# A lysine-bearing loop of LytF and its contacts with a minibinder

A lysine at the end of a glycine- and serine-rich loop marks this site on LytF, a peptidoglycan endopeptidase from Bacillaceae. The sequence used here may be one domain of the protein. All structures are predicted, and every change in binding is computed from them rather than measured.

Target: MFKSEDKIVDYTLNIMNNVKYQLNIYDEKSLTFTNAGSTYYIFKQHGVDLKTKVASQQAEKGVQVQKEKLQKGDLIFLKQSGGSKIKYATIYIGNNEYVYLSDSGSVVKESLDSNWSKSNFVTAKRVL

Starting binder: SLLEAQMKIFKSLTKAEQDVALRAFEAQDVYLTQAYKSGVVKDPKARKELKKAIKHVDKLIDLAEQYILDN

This is the structural model for those sequences.
Amino acid sequence: MFKSEDKIVDYTLNIMNNVKYQLNIYDEKSLTFTNAGSTYYIFKQHGVDLKTKVASQQAEKGVQVQKEKLQKGDLIFLKQSGGSKIKYATIYIGNNEYVYLSDSGSVVKESLDSNWSKSNFVTAKRVL
Amino acid sequence: SLLEAQMKIFKSLTKAEQDVALRAFEAQDVYLTQAYKSGVVKDPKARKELKKAIKHVDKLIDLAEQYILDN
């Protein structure tokens, strides 16, 4: 018996050191992606088609989840700082934390309690 | 439409020029958002147009990102 949300989180954490960020690239062989390309890839590996590699379009999928009701494997979407454009797709890993492929080059873990998270949180979606 | 014209121009650019254009669209999203949130523009009609402009540039960013990933 398998729990889909645990499998996605475990998979994400397992590949963290092997995923690389590159602007405008989606390459499953080298595990090199844009931010939302990485979420597209991760969910695809677990039978979920997010339909798009663009973060704001991914934010239109699934069922909205209140921040207080987040579960492992939920998607969290954040905007670019100072703006309105949803730019980051992230995966909730429990304990008020999420992970995402950062344009700094690697997967980063971040707290929903950080000032950056509070300022830029837009919505959360459940697709599982 | 304006979106269609802007995308025709975008597709005609070199890859390096496309990266610059995309960064400029993203900067415009920030500028317009800050203008809206600042409250300096008070006229309700003007504020509505500002929101439309933000929505327009955000759609342009989506289309540009999608095109780059598909090509």

Helix 2 of the binder runs along the target's Q80–K85 loop and also reaches N24. Helix 3 meets target K85, N24 and the stretch from K53 to S56. Each mutant is built on the best design so far and compared with it, and mutations always refer to the binder.

## 1. V30A+L69M

V30, in helix 2, rests against target Q80 and G82, while L69, in helix 3, lies on target N24 and K53. The predicted effect is strongly negative, and both mutations are dropped. No reliable bound arrangement emerges. Alanine may leave a gap beside the loop, or flexible methionine may fit less well than leucine.

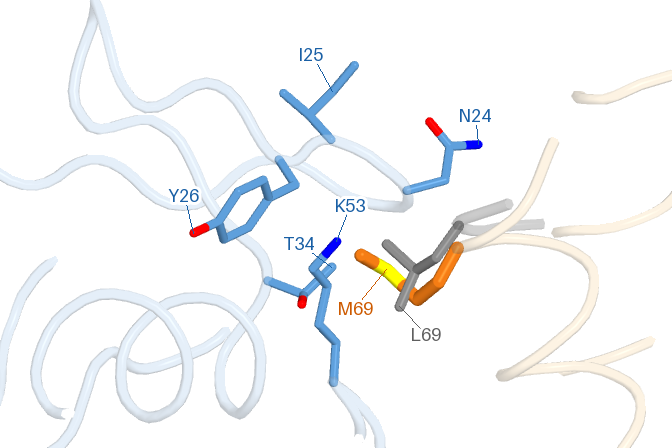
L69M with target N24, Y26 and K53; in close-ups the old side chain is gray, the new one orange and the target blue. Only one of the repeated predictions is pictured each time, with dashes for its possible hydrogen bonds; the discussion ignores those that don't recur across predictions.

## 2. D19N+E26W

In helix 2, D19 hydrogen-bonds to target N24, and E26 has a backbone hydrogen bond to target Q80 and a salt bridge with K87. This mutant comes out ahead in the prediction and becomes the best design so far.

N19 keeps the bond to N24 and adds contact with target L23. W26 retains the backbone bond and spreads over Q80, K85 and K87, while binder D58 gains a backbone hydrogen bond to K85. Covering the hydrocarbon stems of these side chains plausibly outweighs an exposed salt bridge, though neither mutation is isolated.

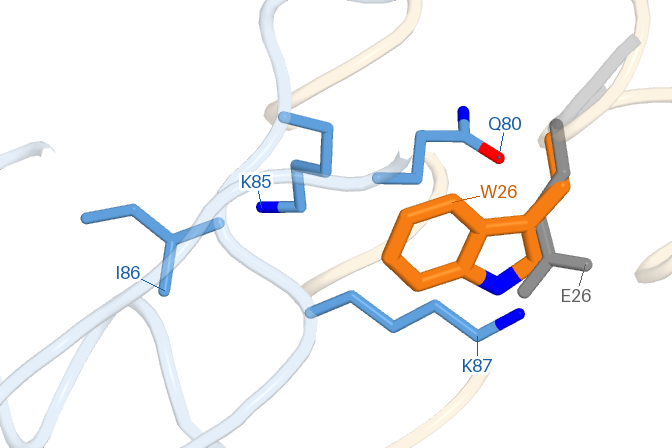
E26W with target Q80, K85 and K87.

## 3. Q34M+I61R

Q34, in helix 2, hydrogen-bonds to the backbone of target G82, and I61, in helix 3, leans on target K85. The pair falls far behind in the prediction and is discarded. The model finds no convincing complex. Methionine cannot replace the amide's hydrogen bond, and arginine would bring positive charge near K85, so either could be responsible.

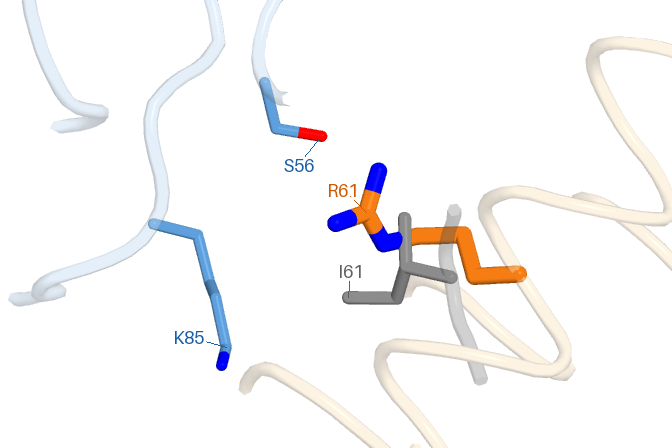
I61R with target S56 and K85.

## 4. I54K

Binder I54, in helix 3, only grazes target S84. Here the predicted effect is positive, and lysine is carried forward. K54 hydrogen-bonds to S84, binder D29 shifts its packing from S84 to G83, and binder K37 no longer sits close to the like-charged target K79. The gain may come from the new bond or from this resettling along the loop.

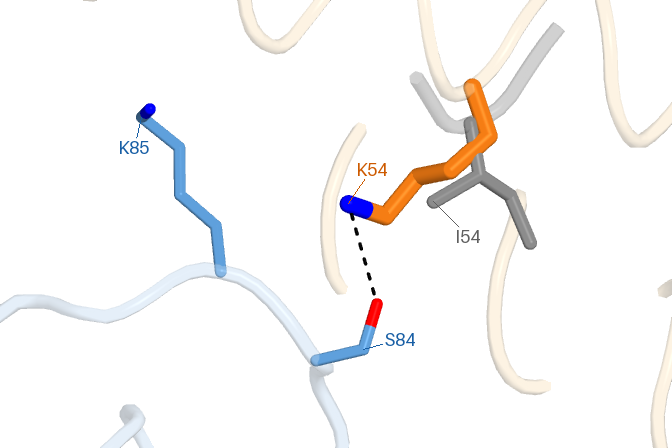
I54K with target S84 and K85.

## 5. D58S+Q66A

In helix 3, D58 lies against target K85 with a backbone hydrogen bond, while Q66 brushes target T52, V54 and Q57. The prediction is essentially level, so neither mutation is kept. S58 preserves the contacts with K85 and adds a hydrogen bond, and A66 just reaches V54. Both positions seem to tolerate a smaller side chain.

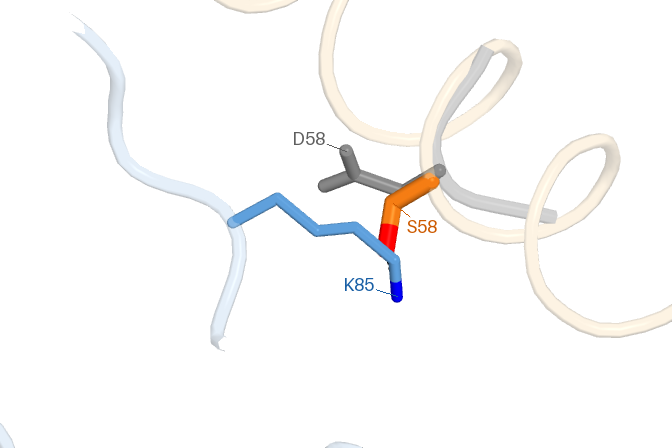
D58S with target K85.

## 6. W26Y

W26 covers target Q80, K85 and K87 from helix 2 and has a backbone hydrogen bond to Q80. With tyrosine, the predicted effect is large and negative, and tryptophan stays.

Y26 touches the same residues. Binder D29 even gains a hydrogen bond to target S84, and binder E65 settles on target V54, so the contacts do not explain the loss. The larger indole ring may cover this patch more completely.

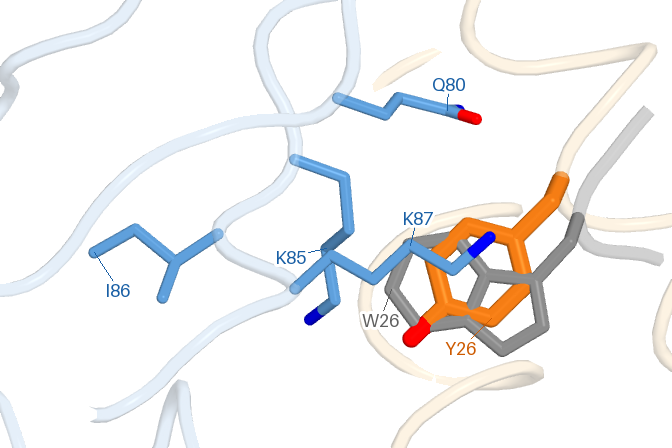
W26Y with target Q80, K85 and K87.

## 7. K54M+I68L

In helix 3, K54 hydrogen-bonds to target S84 and I68 rests on target N24. The mutant comes out ahead in the prediction, and both mutations join the best design so far.

M54 only skims S84, L68 still lies on N24, and binder D58 gains a salt bridge with target K85. The hydrogen bond from position 54 is evidently dispensable. Removing a positive charge near K85 may help, as may the preference of helices for methionine and leucine over β-branched isoleucine, but the two mutations cannot be separated.

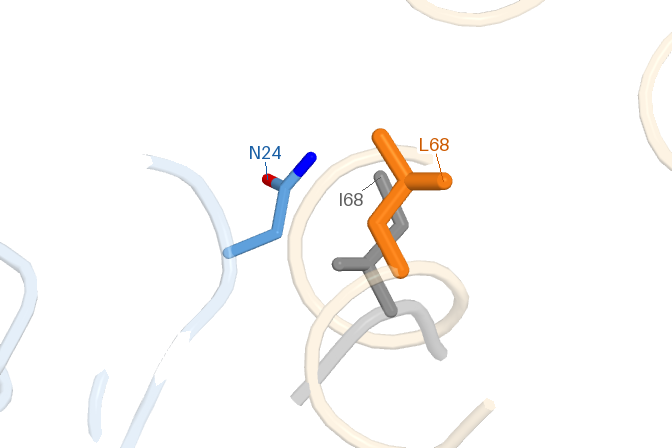
I68L with target N24.

## 8. V40A+Q66E

V40, in a binder loop, has no lasting contact with the target, and Q66 lightly touches target T52, V54 and Q57. The predicted effect is neutral, and the pair is set aside. A40 also lacks steady contact, and E66 only brushes V54 and Q57, probably too loosely for its charge to matter.

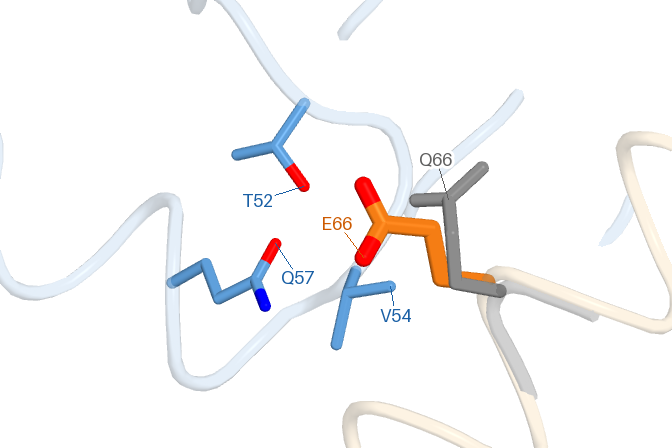
Q66E with target T52, V54 and Q57.

## 9. D29N+D62R

D29, in helix 2, hydrogen-bonds to target Q80 and the backbone of S84 and K85, and lies against G83 and K85. D62, in helix 3, touches target V54, hydrogen-bonds to S56 and forms a salt bridge with K85. Together the mutations come out far behind in the prediction, and neither is retained.

N29 bonds only to S84. R62 touches target Q57 and pairs with target E60, but places positive charge near K85. The likely cost is a weakened hold on the loop combined with repulsion from its lysine.

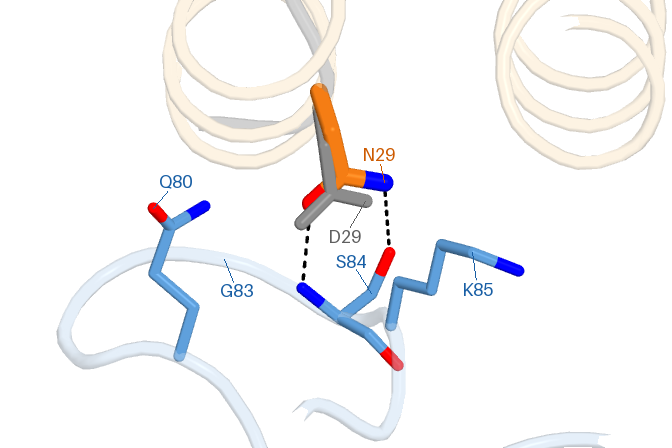
D29N with target Q80, G83, S84 and K85.

## 10. T33S+L68H

T33, in helix 2, sits against target G83 and hydrogen-bonds to S84, including its backbone, while L68 rests on target N24. The predicted effect is negative, so the best design so far stands.

S33 keeps only the contact with G83. H68 hydrogen-bonds to N24, but binder N19 loses its own bond there. New contacts from binder D29 to target S84 and from L69 to target I25 do not compensate. Threonine's methyl group may help orient its hydroxyl, although histidine could share the blame.

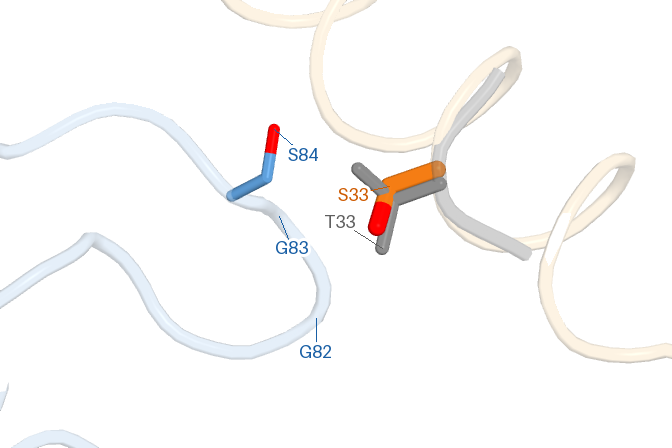
T33S with target G82, G83 and S84.

## 11. D29N+E65R

D29 bonds to target Q80 and the S84–K85 backbone, whereas E65, in helix 3, hardly reaches target V54. This combination lands far behind in the prediction and is dropped, with no dependable binding geometry. Asparagine, shared with mutant 9, is the likelier cause, since a neutral amide accepts backbone hydrogen bonds less strongly than a carboxylate. Both mutants, however, also replace an acid with arginine.

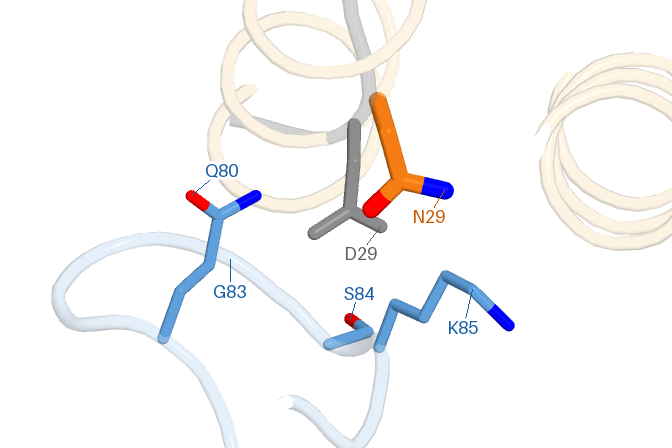
D29N, laid onto the earlier design's pose, with target Q80, G83, S84 and K85.

## 12. D58N+L69K

D58 meets target K85 through packing, a backbone hydrogen bond and a salt bridge, and L69 lies on target N24 and K53. The predicted effect is sharply negative, and both original residues stay.

N58 trades the salt bridge for a hydrogen bond. K69 leaves N24 for target T34 while remaining against K53, and binder D62 loses contact with target V54. Since neutral serine is tolerated at position 58 in mutant 5, suspicion falls on placing lysine beside K53.

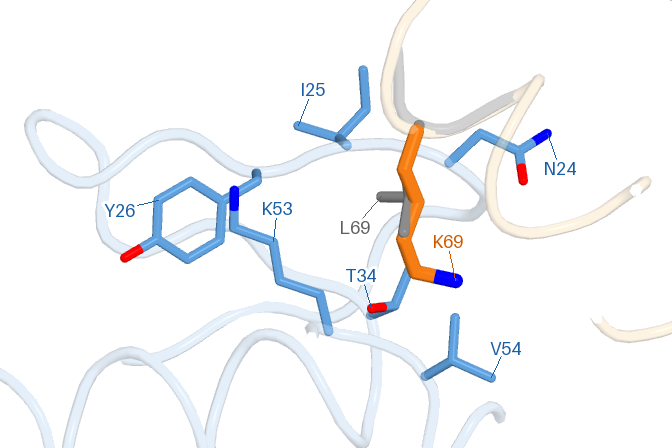
L69K with target N24, T34 and K53.

## 13. D29E+T33S

A turn apart in helix 2, D29 and T33 both hydrogen-bond to the backbone of target S84 and touch G83. The mutant comes out behind in the prediction and is not kept.

E29 preserves the aspartate's bonds, and binder K37 gains one to the G83 backbone. However, S33 loses its backbone bond to S84, and binder D62 leaves target V54. The same backbone bond is missing in mutant 10, which implicates serine, though the longer glutamate may also fit less well.

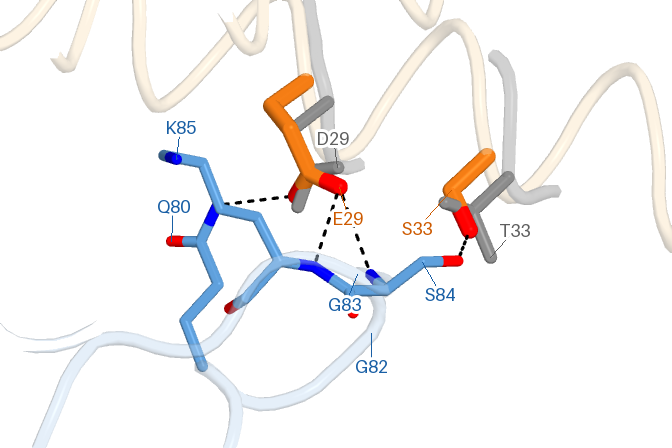
D29E+T33S with target Q80, G83, S84 and K85.

## 14. D58S

The D58 side chain now has a salt bridge with target K85, which it lacked in the parent of mutant 5. Serine alone leaves the prediction about where it was, and aspartate is retained. S58 keeps the packing and backbone bond and hydrogen-bonds to K85, suggesting that a small polar group can stand in for the charge.

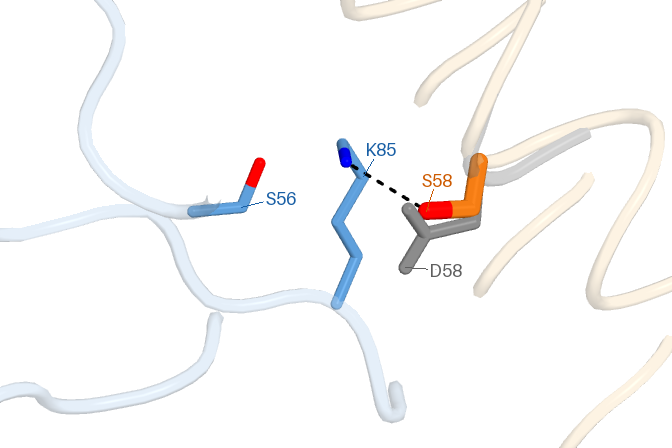
D58S with target S56 and K85.

## 15. I61E+Q66I

I61 leans on target K85, and Q66 skims target T52, V54 and Q57. The mutant comes out neither ahead nor behind in the prediction and is set aside. E61 keeps the packing and adds a salt bridge with K85. I66 and binder E65 settle on V54, while binder L69 loses target K53. The gains may be offset by that loss and by the cost of stripping water from glutamate.

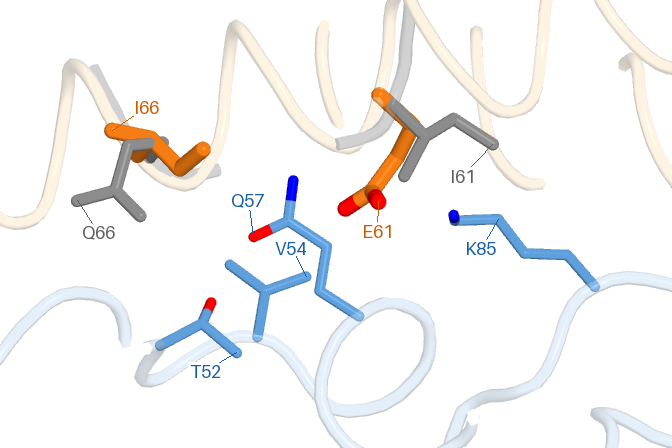
I61E+Q66I with target T52, V54, Q57 and K85.

## 16. N19H+Q66M

N19 hydrogen-bonds to target N24, while Q66 stays at the edge of the interface near target V54. The predicted effect is negligible, and neither mutation is carried forward. H19 keeps the bond and touches target L23, and M66 only grazes V54 and Q57. Histidine appears to serve much as asparagine does.

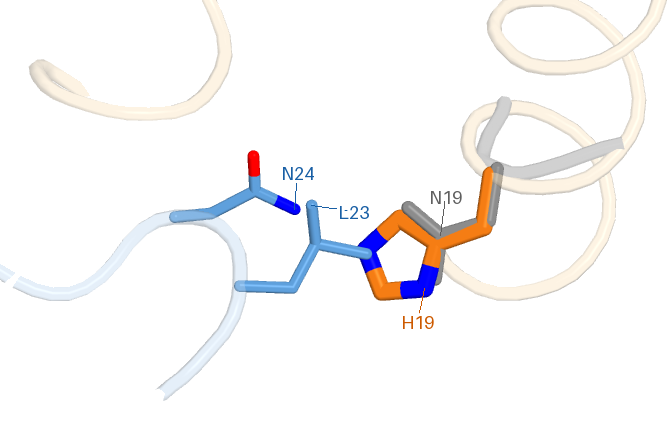
N19H with target L23 and N24.

## 17. V30I

V30 rests against target Q80 and G82. Isoleucine makes no appreciable difference to the prediction, so valine stays. I30 touches the same residues, suggesting room for the extra carbon but little additional surface for it to cover.

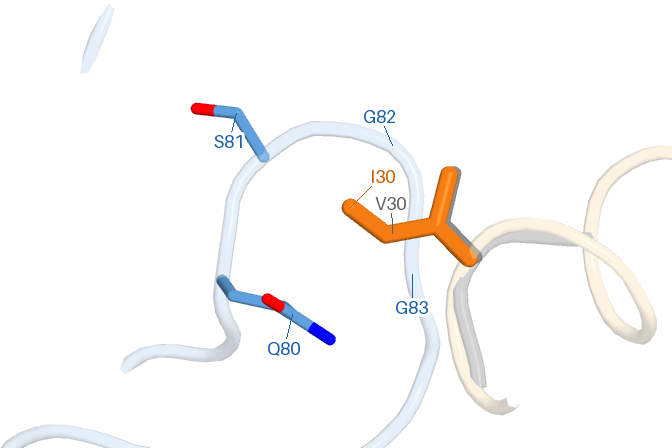
V30I with target Q80, G82 and G83.

## The resulting design

The best design overall is mutant 7, which differs from the start by D19N+E26W+I54M+I68L. It comes out far ahead of the starting binder in the prediction, and its interface is modelled with confidence.

Final binder: SLLEAQMKIFKSLTKAEQNVALRAFWAQDVYLTQAYKSGVVKDPKARKELKKAMKHVDKLIDLAEQYLLDN

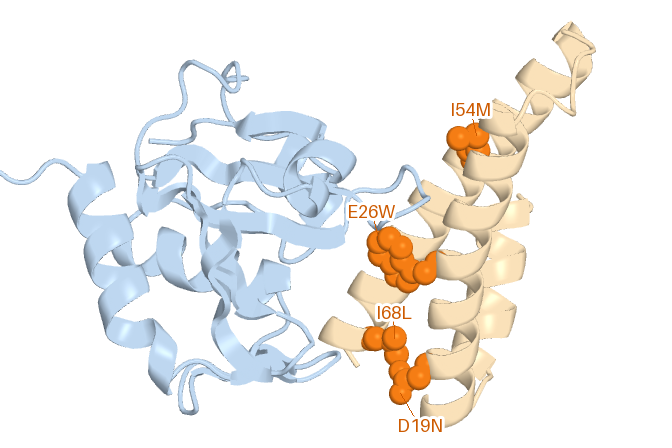
The final complex, with the target pale blue, the binder pale orange and side chains that differ from the start as orange spheres.

## What the target wants from a binder

The predictions favor a close hold on the target's Q80–K85 loop. In binder helix 2, this means tryptophan at 26 over Q80, K85 and K87, with aspartate at 29 and threonine at 33 bonding to the loop backbone. Valine or isoleucine suits position 30, and glutamine at 34 supplies a bond to G82.

Around target K85, helix 3 accommodates aspartate or serine at 58, isoleucine or glutamate at 61, and aspartate at 62. Methionine at 54 serves without a hydrogen bond. Near target N24, the predictions favor asparagine or histidine at binder position 19 and leucines at 68 and 69. Positions 40 and 66 appear permissive.

The clearest substitution to avoid is tyrosine at 26. Arginine at 61 or 62, lysine at 69, asparagine at 29 and serine at 33 also accompany predicted losses, although each appears only alongside another mutation.